Interviewer: The surface in question lies on the SseB protein C-terminal domain-containing protein of Arenimonas oryziterrae, where a strand runs beside helices and acidic loops.

The target is MSAEWEQLDRTAKSAMTAVLKKYRDVQCAYLLKRFDEGGVSHFTLSIVFDGEANSEAINAAISAFAGVAPPEKELEVLLLTPDLQRKVIAQAKAEPFYVRD

The starting nanobody, numbered sequentially, is QVQLVESGGGSVQAGGSLRLSCAASGSTSTLRLLGWFRQAPGKEREGVAALNTRLGTTYYANSVKGRFTVSLDNAKNTVYLQMNSLKPEDTALYYCAAAKWSTEEMDRPSNYMYWGQGTQVTVSA

Backbone model:
């Protein structure tokens, strides 16, 4: 059984990387997954900025996700503080899909 | 594109109550963070109360806890700030703000992408 969410995970990470690298104030990004009671996948972009949030970078990532996802899939976005980033890493064992050079 | 319009400001004596409203229009289904900020003359804008529309979590500044309540009417796309037991120190221009993302730092103005024009609240002794 090939999970549709695994294909979407790979293609979304690729599409979002292509746009996020254009924004120097994005330090790194994670794509977190959870599954609801019906087994439906939900995706959260968790993102770290050098300073203030850059809405242009976030909008670009949302659009990139929408370009590869089914129309009913929404991307949630979570801004990370240093404390929240540590929790995300510890609890989800998450690795960033994007890190700035 | 989201537009926010505040209403309900005015003058009241200390101990009184006011209810602020913020009507949201446009692409409102994507909003996740809704908040109230205030700015008194010569001071920095500060977070007053905020709510996450998906999780239902709230934020309140320590100075307003127990006196102010933020709420959302999804049917009207309107967020409210009920302000009770008002003090002269609550005098400020109050702003509604929104974002289409979540954050732990719900009190930081830089985490919000849409802003209303503000409504004045004046509390006399």
């Amino acid at each position: 059984m090939s999970a549709e969410w695994e294909q979407l995970d790979r293609t979304a990470k690729s599409a979002m990387t292509a746009v996020l690298k254009k924004y120097r104030d994005v330090q790194c990004a994670y794509l977190l997954k959870r599954f609801d009671e019906g087994g439906v996948s939900h995706f959260t972009l968790s993102i770290v900025f050098d300073g203030e949030a850059n809405s242009e970078a976030i909008n670009a990532a949302i659009s990139a996700f929408a370009g590869v996802a089914p129309p009913e899939k929404e991307l949630e976005v979570l801004l990370l503080t240093p404390d929240l980033q540590r929790k995300v890493i510890a609890q989800a064992k998450a690795e960033p899909f994007y890190v700035r050079d | 594109q989201v537009q926010l319009v505040e209403s309900g400001g005015g003058s009241v004596q200390a101990g009184g109550s006011l209810r602020l409203s913020c009507a949201a229009s446009g692409s409102t289904s994507t909003l996740r963070l809704l908040g109230w900020f205030r700015q008194a003359p010569g001071k920095e804008r500060e977070g007053v109360a905020a709510l996450n529309t998906r999780l239902g979590t709230t934020y309140y500044a320590n100075s307003v806890k127990g006196r102010f309540t933020v709420s959302l009417d999804n049917a009207k796309n309107t967020v409210y700030l009920q302000m009770n037991s008002l003090k002269p120190e609550d005098t400020a221009l109050y702003y509604c703000a929104a974002a289409k993302w979540s954050t732990e730092e719900m009190d930081r103005p830089s985490n919000y992408m849409y802003w209303g024009q503000g409504t004045q609240v004046t509390v006399s002794a």

How do they meet?

Designer: Mostly through the binder's CDR3 loop, which pairs with the target strand at Val77 and Leu79, while CDR1 and CDR2 arginines reach target glutamates. Every structure and outcome here comes from a prediction model, not an assay. Replacements are always in the binder, and the partners they touch are the target's.

Interviewer: Are serine 29 to tyrosine, arginine 32 to tyrosine and lysine 100 to arginine together likely to harm binding?

Designer: Ser29 has no steady partner, Arg32 forms salt bridges with Glu74 and Glu76, and Lys100 grazes Asn59 and Ile62. Yes, likely very harmful. The variant cannot be placed reliably. Losing Arg32's charge is a plausible cause, though not isolated.

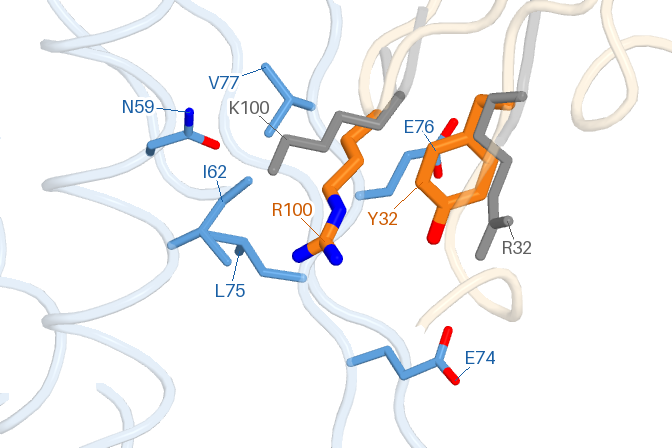
Arginine 32 to tyrosine and lysine 100 to arginine near target Asn59, Glu74 and Glu76, with old side chains gray, new ones orange and the target blue. The close-ups each come from a single predicted structure, whose polar contacts are dashed; only those that persist from model to model count as bonds in the text.

Interviewer: Does a variant with arginine 54 to phenylalanine, serine 102 to tyrosine and asparagine 111 to aspartate at least match the incumbent, our best design so far?

Designer: Arg54 pairs with Glu76 near the like-charged target Arg34, Ser102 hydrogen-bonds backbone to backbone with Val77 and Leu79, and Asn111 rests on Leu79. No, it is predicted to fall far short. No dependable pose emerges, perhaps because it removes positive charge and adds negative charge against an acidic surface.

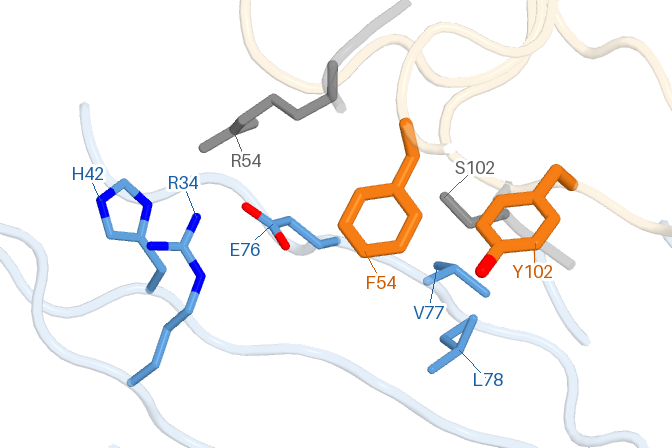
Serine 102 to tyrosine and arginine 54 to phenylalanine near target Arg34, Glu76 and Val77.

Interviewer: Do leucine 34 to phenylalanine and arginine 54 to lysine strengthen or weaken the complex?

Designer: Leu34 has no regular partner, and Arg54 pairs with Glu76. They strengthen the modelled complex, making this the incumbent. Phe34 stays out of contact, while Lys54 lies against Glu76, keeps the salt bridge and avoids target Arg34. Reduced repulsion may help, but either replacement could be responsible.

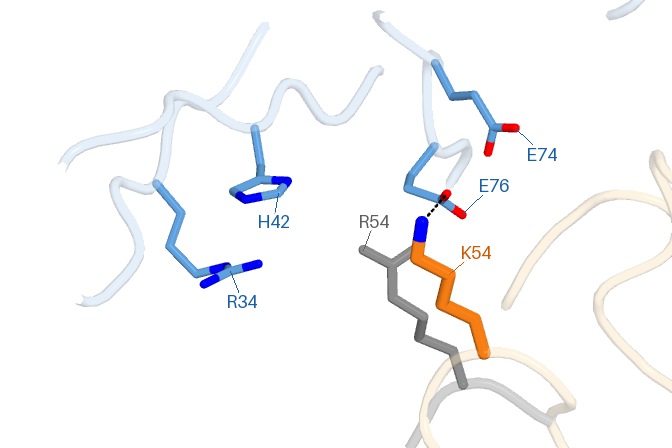
Arginine 54 to lysine near target Arg34, Glu74 and Glu76.

Interviewer: How does methionine 106 to leucine with serine 110 to alanine fare?

Designer: Met106 lacks steady contact, and Ser110 sits against Glu52. It fares worse in the prediction. Ala110 still meets Glu52 and Leu106 gains nothing, but Lys54 loses Glu76, suggesting an indirect shift.

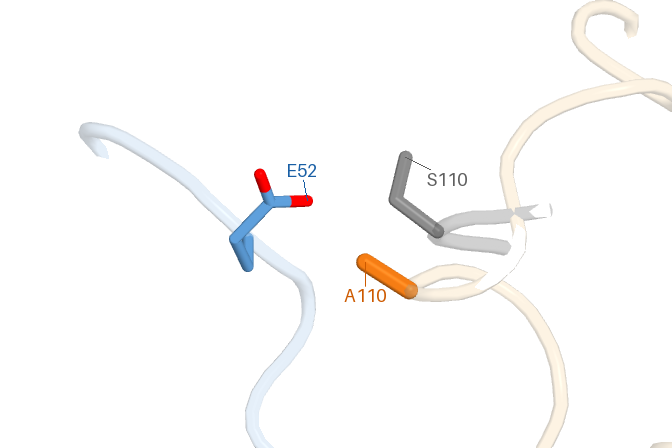
Serine 110 to alanine beside target Glu52.

Interviewer: How do arginine 32 to proline, lysine 100 to arginine and serine 102 to glycine stack up?

Designer: Arg32 holds Glu74 and Glu76, Lys100 now hydrogen-bonds to Asn59, and Ser102 pairs with the strand. Far behind on predicted binding, with no trustworthy placement. Proline removes the charge, and glycine may loosen the paired backbone.

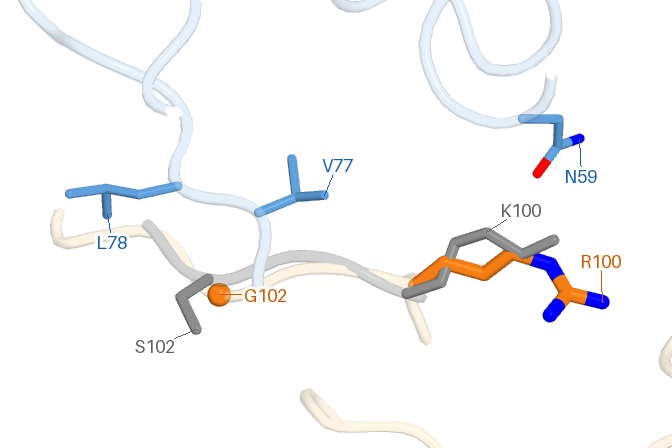
Serine 102 to glycine and lysine 100 to arginine, laid onto the earlier pose near target Asn59, Val77 and Leu78.

Interviewer: Does serine 102 to tyrosine alone gain or lose affinity?

Designer: Ser102 binds Val77 and Leu79 through its backbone. The variant loses predicted affinity. Tyr102 keeps those bonds and leans on Glu76, while Lys54 loses that glutamate, so the ring may crowd its neighbor out.

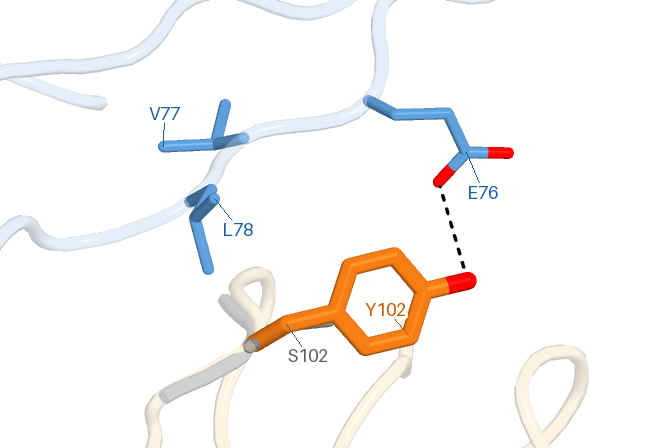
Serine 102 to tyrosine near target Glu76, Val77 and Leu78.

Interviewer: Are serine 110 to alanine and methionine 113 to glutamine likely to be harmful?

Designer: Ser110 touches Glu52, and Met113 touches Ser55. No, likely neutral, so the incumbent stays. Ala110 keeps Glu52, and Gln113 takes over the Asn59 hydrogen bond from Lys100. Lys54 loses its salt bridge and nears target Arg34. Gains and losses may cancel.

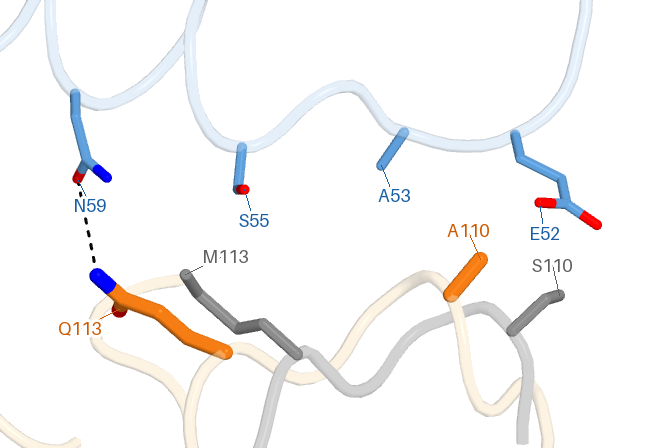
Serine 110 to alanine and methionine 113 to glutamine near target Glu52, Ser55 and Asn59.

Interviewer: I need something at least as good as the incumbent. Does threonine 103 to tryptophan clear that bar?

Designer: Thr103 nestles against Leu79. No, it is computed to fall far short. The pose becomes uncertain, probably because so large a ring cannot fit beside the strand.

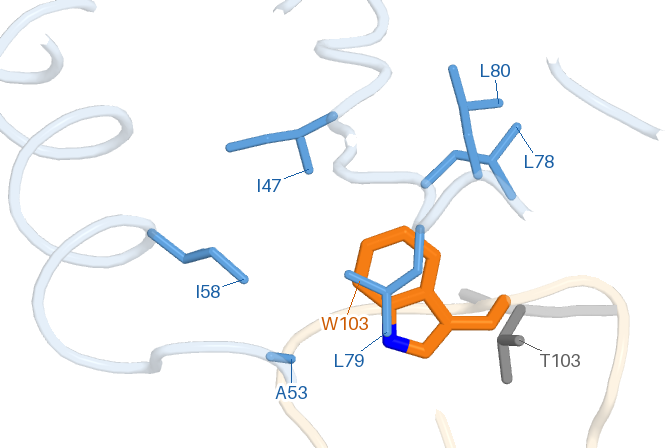
Threonine 103 to tryptophan, laid onto the earlier pose near target Ile58, Leu78 and Leu79.

Interviewer: What do lysine 100 to proline, serine 110 to alanine and methionine 113 to glutamine do to the complex?

Designer: The old residues meet Asn59, Glu52 and Ser55, respectively. The modelled complex strengthens, and all three carry forward. Pro100 has no steady partner, Ala110 keeps Glu52, and Gln113 brushes Asn59. Lys54 again loses its salt bridge and nears target Arg34. Since the other two replacements were neutral together, proline appears to make the difference, perhaps by stiffening CDR3.

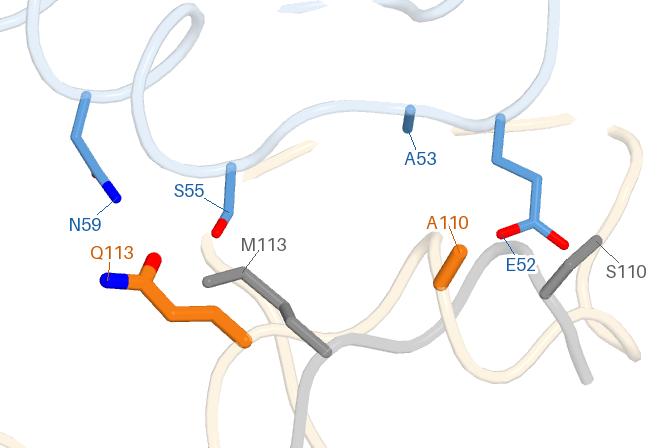
Serine 110 to alanine and methionine 113 to glutamine near target Glu52, Ala53, Ser55 and Asn59.

Interviewer: Briefly, how does threonine 30 to isoleucine with tryptophan 101 to tyrosine fare?

Designer: Thr30 has no lasting contact, while Trp101 lies across Ser55, Ile58, Val77 and Leu79. Far worse by prediction, without a credible pose. Tyrosine may be too small for that largely hydrophobic patch between helix and strand, though Ile30 could contribute.

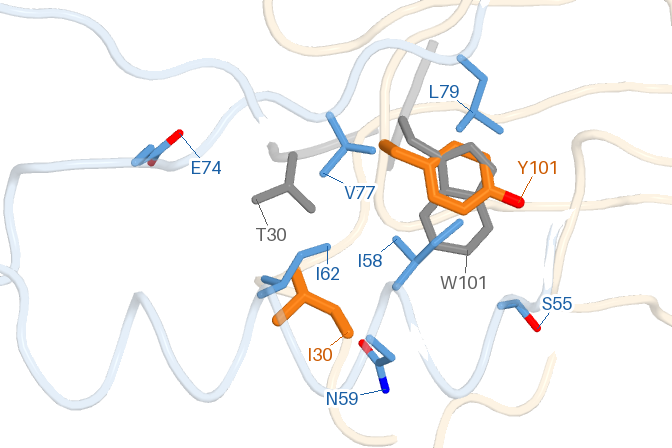
Tryptophan 101 to tyrosine and threonine 30 to isoleucine near target Ile58, Glu74, Val77 and Leu79.

Interviewer: Where does arginine 108 to lysine stand against the incumbent?

Designer: Arg108, in CDR3, has no steady partner. The variant comes out ahead on predicted binding and becomes the incumbent. Lys108 has no partner either, so contacts do not explain the gain.

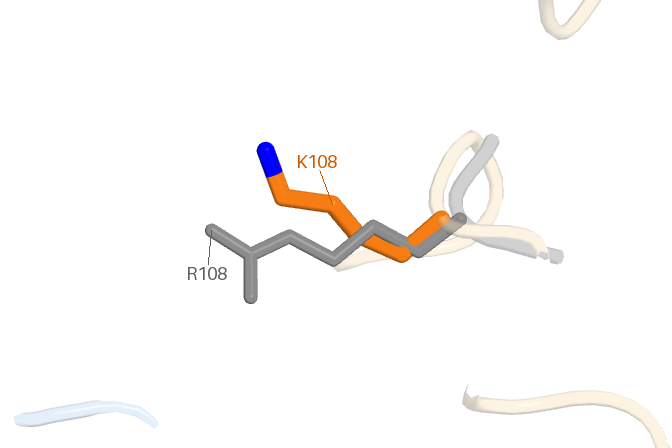
Arginine 108 to lysine, with no target residue close enough to draw.

Interviewer: Do threonine 30 to serine and asparagine 52 to serine gain or lose affinity?

Designer: Both old residues lack regular contact. Predicted affinity is about conserved, and the incumbent stays. The serines also lack partners, which may explain the tolerance, although binder Leu55 settles against Leu78.

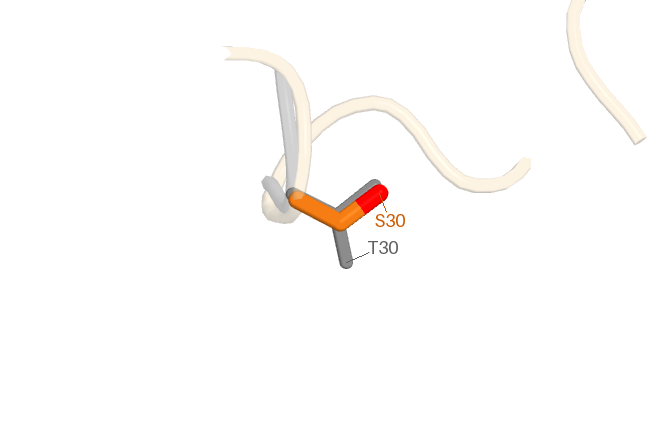
Threonine 30 to serine, with no target residue within drawing range.

Interviewer: Would tryptophan 101 to serine, serine 102 to phenylalanine and asparagine 111 to isoleucine be harmful?

Designer: Trp101 spans helix and strand, Ser102 pairs with the strand, and Asn111 touches Leu79. Yes, likely very harmful. No convincing pose remains. The variant may empty the tryptophan's patch while crowding the adjacent position.

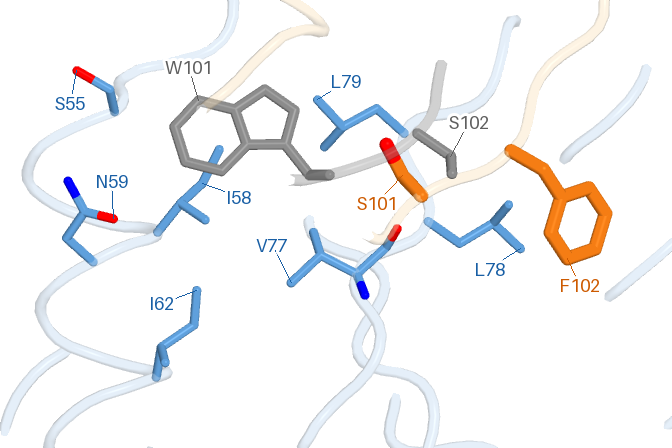
Tryptophan 101 to serine and serine 102 to phenylalanine near target Ile58, Val77 and Leu79.

Interviewer: Do arginine 32 to histidine, tryptophan 101 to valine and alanine 110 to phenylalanine at least match the incumbent?

Designer: Arg32 holds Glu74 and Glu76, Trp101 covers its hydrophobic patch, and Ala110 meets Glu52. No, the prediction falls far short and the placement is unclear. Mostly uncharged histidine and small valine could each give up an anchor.

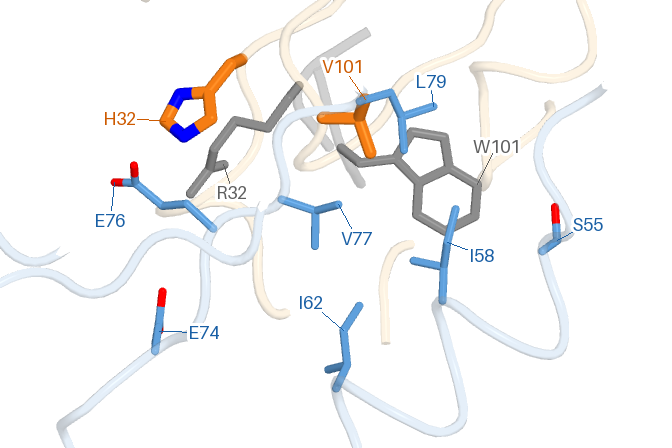
Tryptophan 101 to valine and arginine 32 to histidine near target Ile58, Glu74, Glu76 and Leu79.

Interviewer: Do leucine 55 to tyrosine and glutamate 104 to alanine strengthen or weaken the complex?

Designer: Binder Leu55 skims Leu78, and Glu104 lies against Leu84. They greatly weaken the modelled complex, leaving no reliable pose. Alanine may be too short to reach Leu84, or tyrosine too bulky near Leu78.

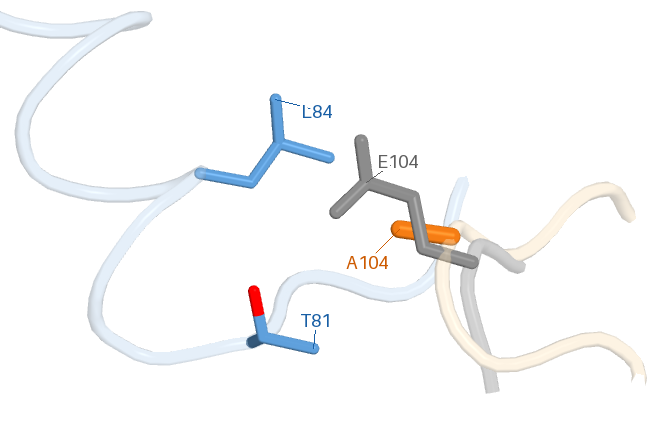
Glutamate 104 to alanine near target Thr81 and Leu84.

Interviewer: How do tryptophan 101 to phenylalanine, alanine 110 to arginine and asparagine 111 to tryptophan fare?

Designer: Trp101 and Asn111 share Leu79, and Ala110 touches Glu52. Far worse in the prediction, with the pose unresolved. Arginine might suit Glu52, but the smaller ring at 101 or the bulk at 111 could outweigh that.

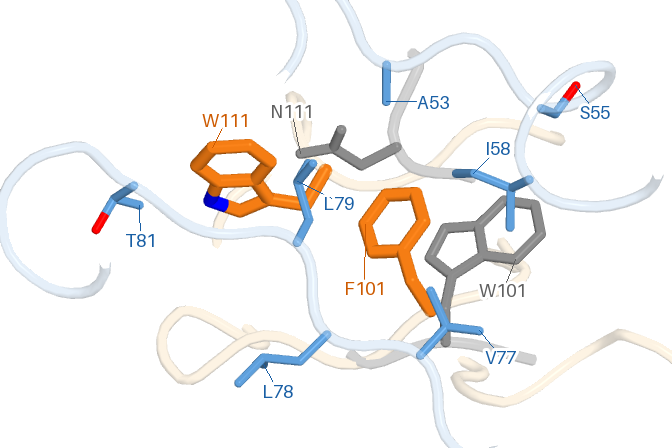
Tryptophan 101 to phenylalanine and asparagine 111 to tryptophan near target Ile58, Val77 and Leu79.

Interviewer: How does lysine 54 to arginine with serine 102 to phenylalanine stack up?

Designer: Lys54 rests on Glu76 near target Arg34, and Ser102 pairs with the strand. Far behind on predicted binding, with no settled placement. The starting design accommodates Arg54, so phenylalanine seems the likelier cause.

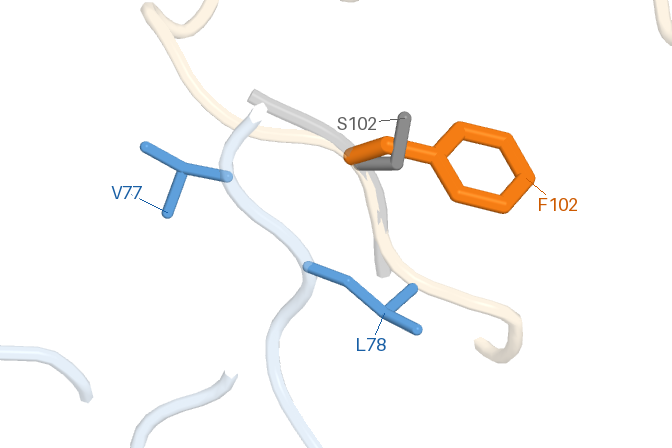
Serine 102 to phenylalanine beside target Val77 and Leu78.

Interviewer: Does serine 102 to valine gain or lose affinity?

Designer: Ser102 makes the backbone bonds to Val77 and Leu79. Predicted affinity drops sharply, and no clear pose survives. Valine usually suits strands, so this site may specifically need serine's small, polar side chain.

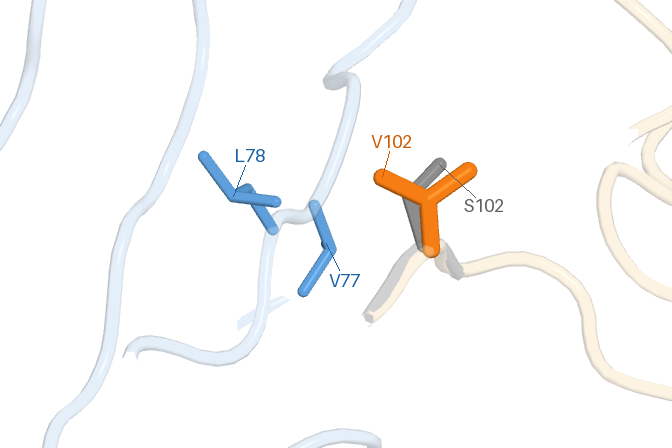
Serine 102 to valine beside target Val77 and Leu78.

Interviewer: Which design is best overall?

Designer: The one carrying Phe34, Lys54, Pro100, Lys108, Ala110 and Gln113. Its predicted binding is far better than the start's, with moderate confidence in the interface.

Its sequence is QVQLVESGGGSVQAGGSLRLSCAASGSTSTLRLFGWFRQAPGKEREGVAALNTKLGTTYYANSVKGRFTVSLDNAKNTVYLQMNSLKPEDTALYYCAAAPWSTEEMDKPANYQYWGQGTQVTVSA

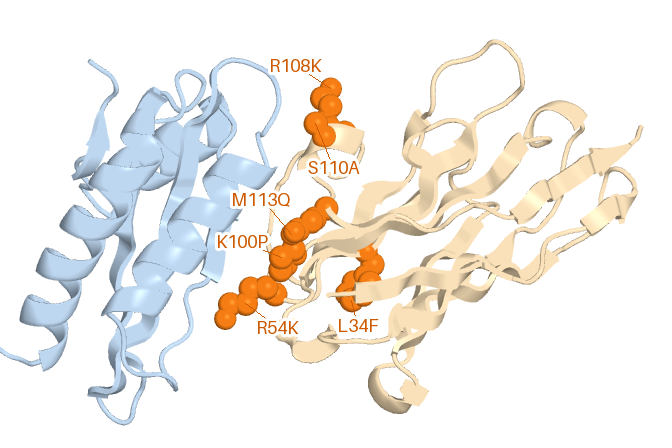
The final complex, with the target pale blue, the binder pale orange and side chains that differ from the start as orange spheres.

Interviewer: What does this target want from a binder?

Designer: The predictions favor a CDR3 paired with the target strand, with small, polar Ser102 bonding through its backbone to Val77 and Leu79, and compact Thr103 against Leu79. They favor broad Trp101 between helix and strand and positive Arg32 facing Glu74 and Glu76, although neither is tested alone. Around that core, binder Lys54 meets Glu76, Glu104 meets Leu84, Glu105 meets Thr81, Ala110 meets Glu52 and Asn111 meets Leu79. Pro100 and Lys108 appear to help without steady target contact. The changes to avoid, by these predictions, are adding bulk at 102 or 103, shrinking 101 and removing the charge at 32.